A valine on an exposed loop of the target marked the centre of this site, with binder side chains from both a strand and a helix gathered around it. The target was a Tudor domain-containing protein from Spodoptera, possibly just one domain of it, and the binder was a 65-residue minibinder.

Target sequence: MAMLEPVEYHIGHEYRVVITHFTNPKNIYVRSAIYKDIRAIETPGRDAVHTPVNNQRIIYKSKTLGKLVRGRICRIREEENPTCDIFAIDYGCMDTGVKIKNIHPLNLKIPDSNCPGLAVHCQLHICEPKGDDFEPDIQEKMNLFFADGPAMMHVVNKTKDALVVEIMPLGSVYDLSHLLVLYDLTVFSKPRKVNQTYSSTKSKVTLVLNYKPKKLCVGDILLGKVVGGDSINNFYFSEISESDQSKENIDVSAYCKDKSTDHLNMVIGEPCAVEINRNCFERAIIKAVNDKEHTATLFLVDKGTNIESKFSCLKPVLDKEYYDVPMRAIHCLSIEEEVNGVPFKYFLSDSIKSQFKLTVVIRKLGDFPLKPNKIKILWVEK

Starting binder: SIGKMYAPQTIDVYGEKVEVKKYYKGPNKYLYTAYYEGERYAYDSDDEDDDEEALADFKEVFENL

A model of the two together, with the target as the first chain:
Amino acid sequence: MAMLEPVEYHIGHEYRVVITHFTNPKNIYVRSAIYKDIRAIETPGRDAVHTPVNNQRIIYKSKTLGKLVRGRICRIREEENPTCDIFAIDYGCMDTGVKIKNIHPLNLKIPDSNCPGLAVHCQLHICEPKGDDFEPDIQEKMNLFFADGPAMMHVVNKTKDALVVEIMPLGSVYDLSHLLVLYDLTVFSKPRKVNQTYSSTKSKVTLVLNYKPKKLCVGDILLGKVVGGDSINNFYFSEISESDQSKENIDVSAYCKDKSTDHLNMVIGEPCAVEINRNCFERAIIKAVNDKEHTATLFLVDKGTNIESKFSCLKPVLDKEYYDVPMRAIHCLSIEEEVNGVPFKYFLSDSIKSQFKLTVVIRKLGDFPLKPNKIKILWVEK
Amino acid sequence: SIGKMYAPQTIDVYGEKVEVKKYYKGPNKYLYTAYYEGERYAYDSDDEDDDEEALADFKEVFENL
Repeated sequence: MAMLEPVEYHIGHEYRVVITHFTNPKNIYVRSAIYKDIRAIETPGRDAVHTPVNNQRIIYKSKTLGKLVRGRICRIREEENPTCDIFAIDYGCMDTGVKIKNIHPLNLKIPDSNCPGLAVHCQLHICEPKGDDFEPDIQEKMNLFFADGPAMMHVVNKTKDALVVEIMPLGSVYDLSHLLVLYDLTVFSKPRKVNQTYSSTKSKVTLVLNYKPKKLCVGDILLGKVVGGDSINNFYFSEISESDQSKENIDVSAYCKDKSTDHLNMVIGEPCAVEINRNCFERAIIKAVNDKEHTATLFLVDKGTNIESKFSCLKPVLDKEYYDVPMRAIHCLSIEEEVNGVPFKYFLSDSIKSQFKLTVVIRKLGDFPLKPNKIKILWVEK
Repeated sequence: SIGKMYAPQTIDVYGEKVEVKKYYKGPNKYLYTAYYEGERYAYDSDDEDDDEEALADFKEVFENL
């Protein structure tokens, strides 16, 4: 069984999550959708817990959840009948007054039984009560907006104790904050300052045109093939598209009407178009420059491979639409050093050569070109 | 040589380390680039700019996004 890896939540990233508990828009708990079945770590150990201690991780029957779950002891009440207040670490609810006889140890024979809590505290971005407090029935009203299945969560910011998020319920075109305002349950915060940029100096830093990676969420399951790469830490995956609309195809030659290269910066990371054959162009990023030979190494963002080309074959592109089409190749690393007992190096070579169909799950978003997406291979179809 | 990349430098943006790359473009001309929150940014230097000015400019911009 693969180890449960904690999900790292990063500002600006999107995640598929299950909402596990909530009371109001400032107190929501979610768990990553990659944790499909946690019943194994909810299995109690055989011994009894005789002397509970604060912060101890245990198994208990939650009255709130109606089942055995992992918990953390938050408070011990030393009355005639001692009880504990327990926080359900994988859900986010609090159960008070739990009798010690109903508290069981973790089953340490099960891998990951003592992993950190899987639920994370969230607050909705720009969501405020209409008055001093949210309405007493806000929890019931919020429940009307959730569909069965994972929601999309965008992390906007972090506080000391919570993620500040936007949550898009499954099948909705509005996020939860918008829905709450539309139903007159909450209000938006005041608009941010729009007339404040830089108060002291004129900046020479400019935002430049660049390719967009495919929009991915942690927990996405993708079917595709490895299209390039050279190591467990550096390979490229392309989805087998179920869409036959070809909307993701781009006519690169349409953007290469001007033959001039005068405006192209010959530096690593610079986007360009490259003519690979007569009138056949590909979208590329410069990976290396050989100024002496007037050649460059180019990464083809839609193919996941490198080529060598002369400077004369490179074109700058200034049209924003060229960059709005996401890159087809997905930059990846694998968390597993072996696939079906085969070291990843040999699996990778075989997969490229034999065009294996792979089912993968996104475990952590990358930051192209700096960091690949971290994936786990779930299934190999030869 | 044009396009030579120097050793990357880092800046701190509210606790996050952000890498700034420097490239040679010609005599006293350099291009600095950085990726921040999924976007690419550039700073073209002139004869009077140095590394410290470019790094400070990136830091100020990123802290005020």

Every structure and outcome here was computed, with no affinity measurement behind it. Each round was compared with the reference, meaning the best design up to that point.

In the starting model, the binder's fourth strand paired with the target backbone at T206 and V208. Binder Y41, Y43, D57, F58 and V61 surrounded that central valine, V205, while the second and third strands reached target N265, V267 and I268.

## Round 1: Positions 23, 52 and 53

The binder mutations Y23→F, E52→L and E53→L together brought a predicted gain. On the second strand, Y23 had rested against target V267 and I268 and hydrogen-bonded to the I268 backbone. Phenylalanine gave up that bond but kept the nonpolar contacts. Helix positions 52 and 53 had no lasting contact with the target before or after, although binder I2 picked up a backbone hydrogen bond to target D291. No single mutation could be credited, and all three entered the reference.

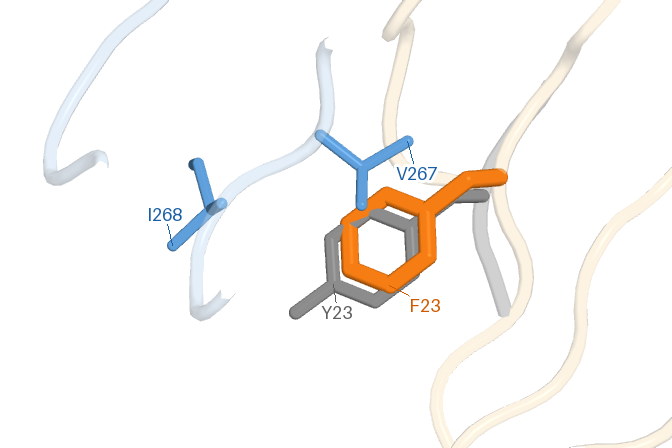
Y23→F beside target V267 and I268, with the old side chain gray, the new one orange and target residues blue. Each close-up shows one of several predicted models, with close polar atoms joined by dashes; some don't hold up in repeat predictions, and the text doesn't count them.

## Round 2: Positions 3 and 40

G3→I with R40→F produced a large predicted loss. Binder G3, in a loop, had only grazed target M266 and V267. R40, on the fourth strand, had paired with the backbone of target V208, lain against V208 and N210, and formed a salt bridge with E270. The variant could not be placed reliably on the target. Phenylalanine cannot make that salt bridge, which may have mattered, but so may the extra bulk at position 3.

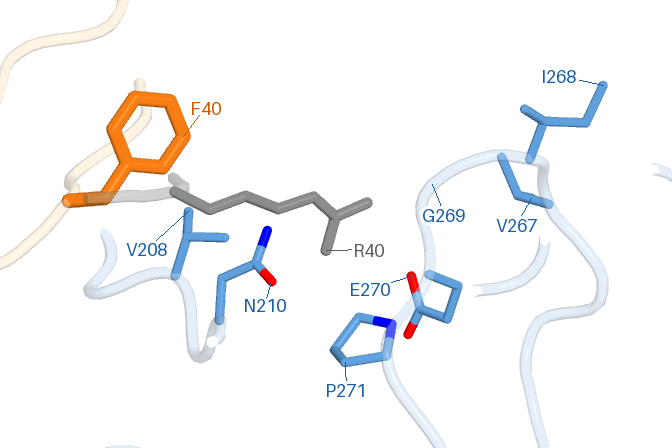
R40→F with target V208, N210 and V267 through P271.

## Round 3: Position 21

K21→F, on the binder's second strand, was superior by the score. The lysine had found no stable partner, whereas the phenylalanine settled against target L370. A flexible, charged side chain had given way to a ring that could cover a leucine, and that new hydrophobic contact probably explained the gain. F21 was carried forward.

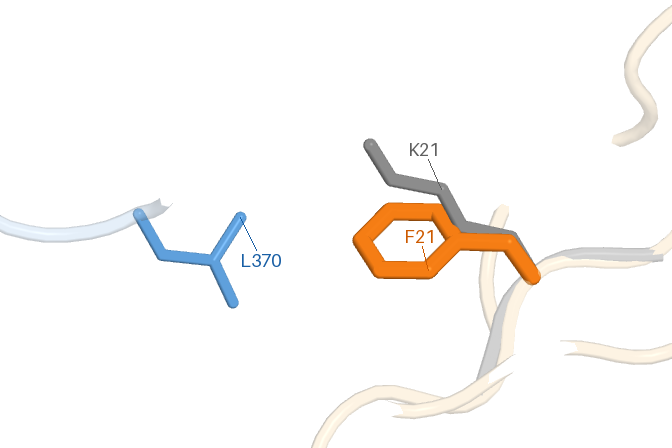
K21→F near target L370, with the old binder superimposed on the new pose.

## Round 4: Positions 50 and 63

The pair D50→L and E63→R was predicted to be helpful. Loop position 50 stayed clear of the target with either residue. On the helix, E63 had made no persistent contact, but arginine lay against target L182, as its long aliphatic stem allows.

Binder L52, introduced earlier, now met target L144 and F145 and made a backbone hydrogen bond to Y183. The helix seemed to have engaged this hydrophobic surface more fully, though the two mutations' contributions could not be separated. Both joined the reference.

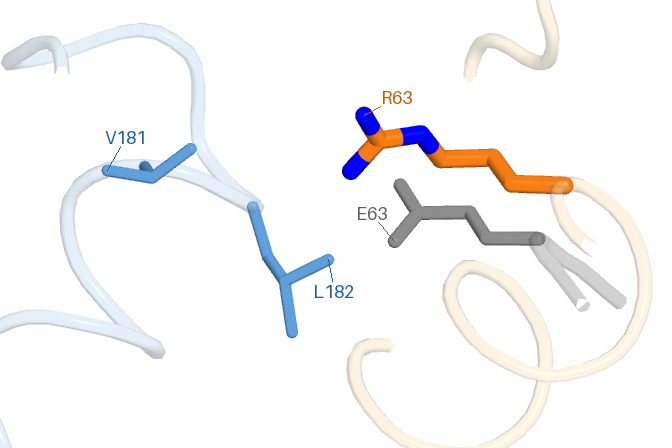
E63→R alongside target V181 and L182.

## Round 5: Positions 25 and 53

Combining K25→Y with L53→A was expected to hurt badly. Binder K25, on the second strand, had hydrogen-bonded to target N265, and L53 by now sat against target S172 and L179. No dependable pose emerged. Tyrosine might have fitted poorly beside the asparagine, or alanine might have been too short to cover L179. The reference kept K25 and L53.

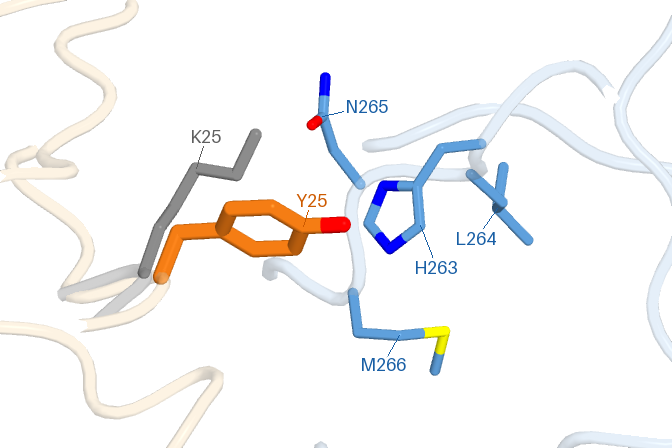
K25→Y near target H263, L264, N265 and M266, with the variant overlaid on the reference pose.

## Round 6: Position 43

Y43→W, on the fourth strand, proved inferior by the score. Tryptophan touched target K204 and V205 just as tyrosine had, and the model even added a backbone hydrogen bond between binder A42 and target T206. These contacts did not explain the loss. The larger ring had found no new partner, and tyrosine stayed.

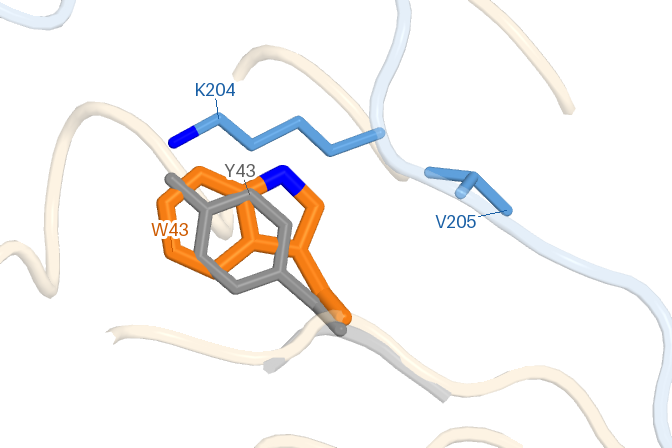
Y43→W against target K204 and V205.

## Round 7: Positions 41, 42 and 58

A steep predicted loss followed Y41→M, A42→D and F58→W. Binder Y41 had covered target V205 and L207, A42 had paired with the T206 backbone, and F58 had reached V205 from the helix. The modelled complex became too uncertain to read. Two aromatic side chains around V205 had changed shape and a charge had entered the paired strand, so there were several plausible causes.

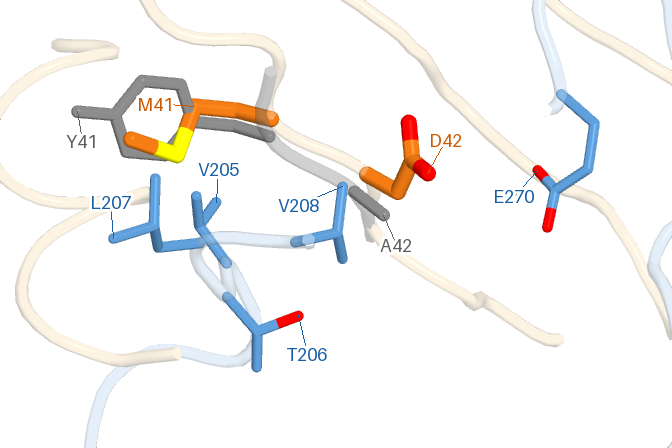
A42→D and Y41→M near target V205 through V208 and E270, with the variant placed on the reference pose.

## Round 8: Positions 31, 58 and 61

L31→D, F58→W and V61→W were predicted to be very harmful together. On the third strand, binder L31 had leaned on target N265 and V267, while F58 and V61 had both touched V205. The variant had no convincing placement. Aspartate is a poor partner for a valine, and two tryptophans may have overcrowded the space around V205, but neither idea was tested alone.

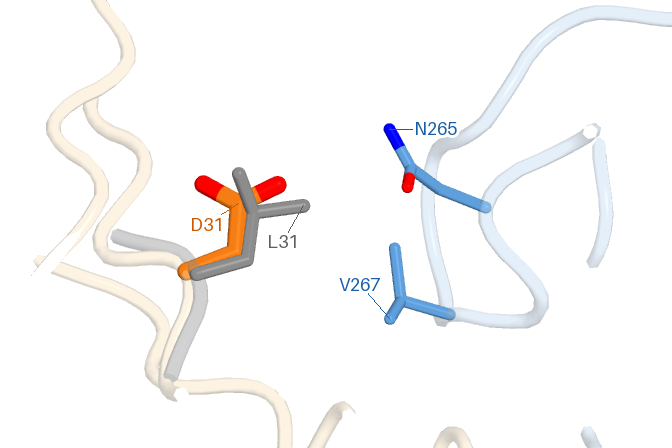
L31→D beside target N265 and V267, with the variant set onto the reference pose.

## Round 9: Position 23

By the score, F23→M was far inferior. Binder F23 had lain against target V267 and I268, and with methionine no trustworthy pose remained. Since both tyrosine and phenylalanine had supported the complex, this position probably needed a flat, rigid ring as well as hydrophobic character.

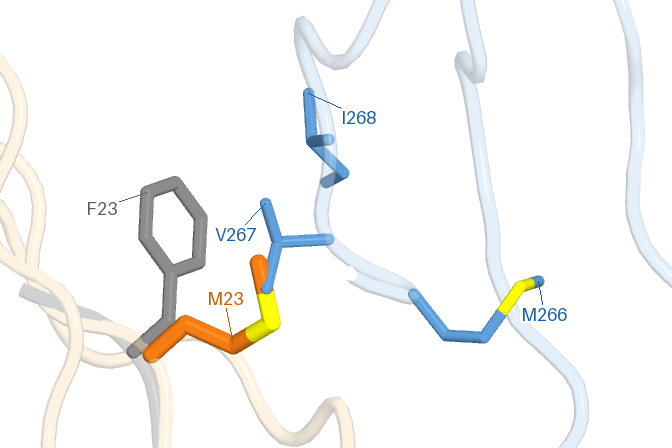
F23→M near target M266, V267 and I268, with the variant superimposed on the reference pose.

## Round 10: Positions 53 and 58

The helix mutations L53→F and F58→V gave a heavy predicted loss. The binder shifted, and F53 did not hold the contacts that leucine had made with target S172 and L179. V58 still touched V205, and binder A42 gained a contact with target V208. However, binder Y41 left V205, L52 left L144, and I2 lost its hydrogen bond to D291. Either change in size could have unseated the helix.

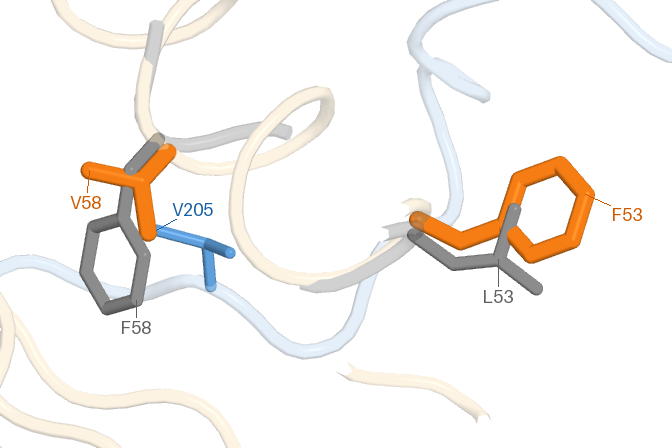
L53→F and F58→V with target V205, the old binder overlaid on the new pose.

## Round 11: Positions 23, 40 and 57

F23→R, R40→L and D57→S were expected to hurt severely. The first put a charge where a ring had met target V267 and I268, and the second removed the partner of target E270. The third shortened a helix aspartate that had touched target V205 and hydrogen-bonded to Y174, S203 and the K204 backbone. No credible pose was found, and any of the three could have been responsible.

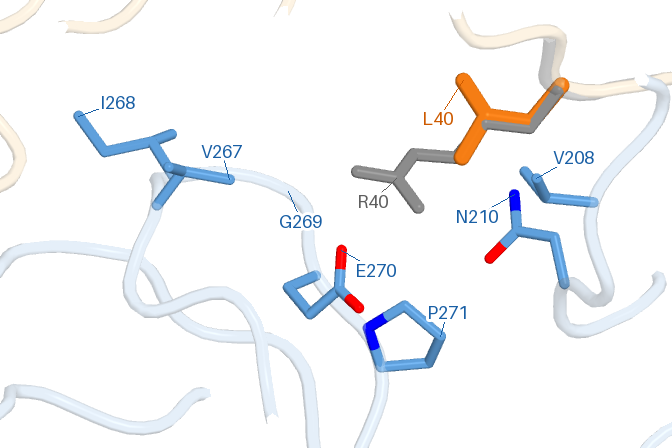
R40→L with target V208, N210 and V267 through P271, the variant placed on the reference pose.

## Round 12: Position 58

F58→I alone caused a large predicted loss. Isoleucine still touched target V205, and the only contact to disappear was the hydrogen bond between binder I2 and target D291. That hardly accounted for so large a drop. Perhaps the phenylalanine ring filled space between helix and sheet that a smaller, branched side chain could not.

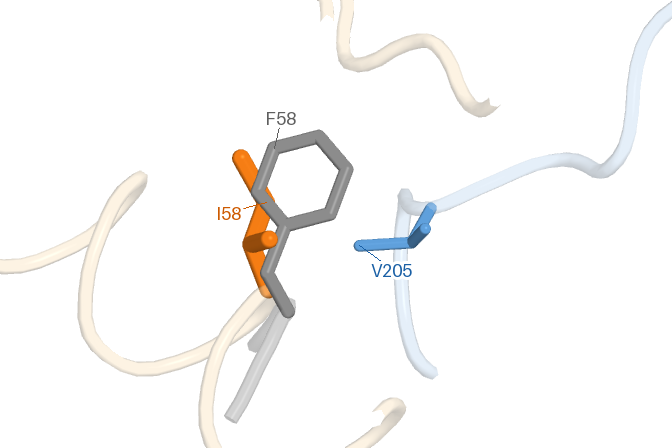
F58→I next to target V205.

## Round 13: Positions 21 and 56

F21→Y with A56→E was predicted to be harmful. Tyrosine preserved the contact with target L370. On the helix, A56 had brushed target Y174, L179, L182 and Y183, whereas glutamate made no lasting contact. The binder moved, with I2 now resting on target D291, and L52 lost its hold on L144, F145 and Y183. A charge facing that largely hydrophobic surface may have displaced the helix, although the tyrosine could not be cleared of a role.

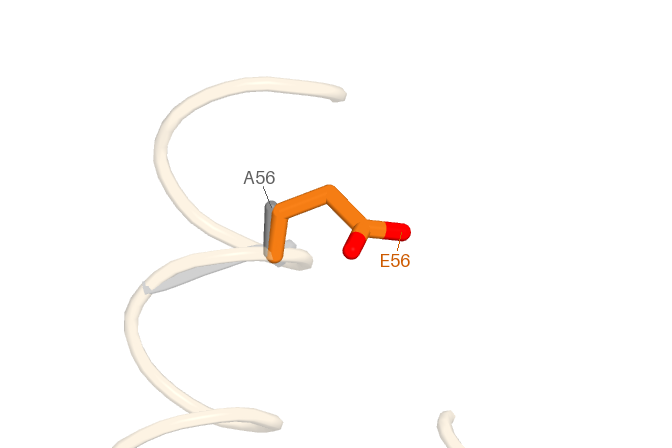
A56→E with the old binder laid onto the new pose, and no target residue close enough to draw.

## Round 14: Position 58

F58→R came out far inferior by the score. The reference had a nonpolar ring against target V205, and with arginine the binder had no well-defined position. Burying a charge there would probably have been costly. Together with the isoleucine result, this suggested that both the shape and the nonpolar character of phenylalanine mattered.

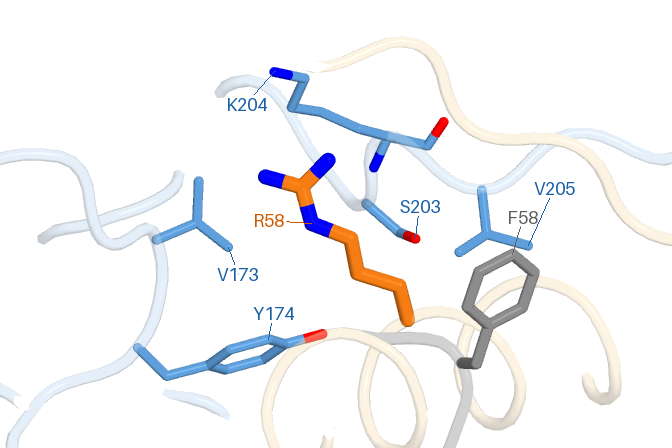
F58→R near target V173, Y174, S203, K204 and V205, with the variant overlaid on the reference pose.

## Round 15: Positions 40 and 55

R40→E with L55→K led to a sharp predicted loss. Binder R40 had formed its salt bridge with target E270, while L55, on the helix, had only skimmed Y183. The variant could not be docked with any certainty. Glutamate would have faced a like charge, an appealing explanation, but R40 had never been changed alone and the lysine might also have contributed.

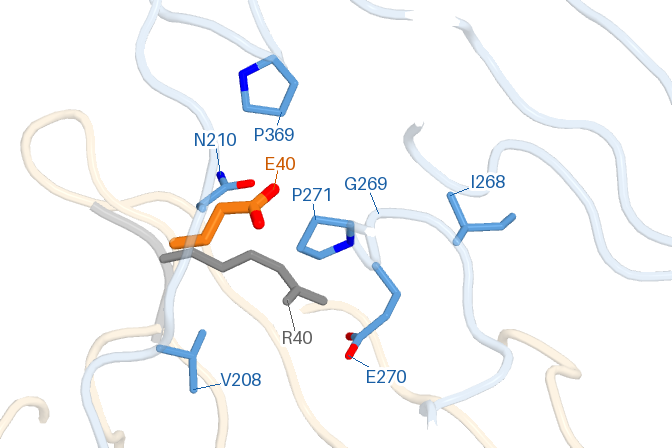
R40→E near target V208, N210, I268 through P271 and P369, with the variant set onto the reference pose.

## The design and its target

The best design overall was the reference from round 4, carrying K21→F, Y23→F, D50→L, E52→L, E53→L and E63→R. It was far superior to the start by the score, and its interface was predicted with confidence.

Final binder: SIGKMYAPQTIDVYGEKVEVFKFYKGPNKYLYTAYYEGERYAYDSDDEDLDLLALADFKEVFRNL

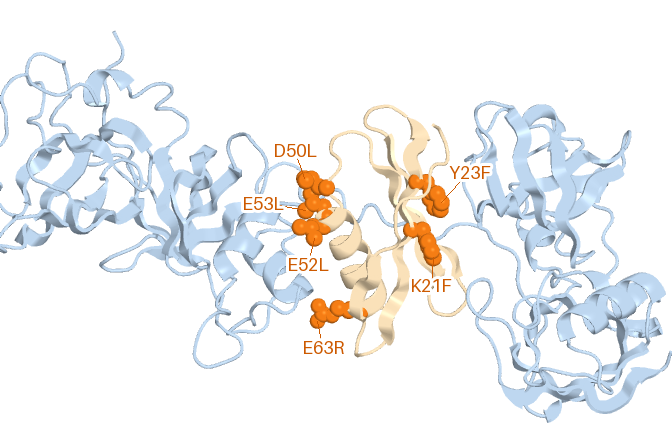
The final complex, with the target pale blue, the binder pale orange and side chains that differ from the start shown as orange spheres.

The predictions favored a binder whose fourth strand paired with target T206 and V208, with Y41, Y43, F58 and V61 enclosing V205. Single mutations gave the clearest preferences: phenylalanine at 58, tyrosine over tryptophan at 43, a ring at 23 for target V267 and I268, and phenylalanine over lysine at 21 for L370.

Less directly, they favored leucines at 52 and 53 for the target surface around L144, F145 and L179, a small residue at 56, and a long side chain at 63 beside L182. The polar contacts to preserve were binder R40 with target E270, K25 with N265, and D57 with Y174, S203 and K204, though none was tested in isolation.

The choices to avoid were a branched or charged residue at 58, methionine at 23 and, more tentatively, acidic residues at 31, 40, 42 or 56 and extra bulk around target V205.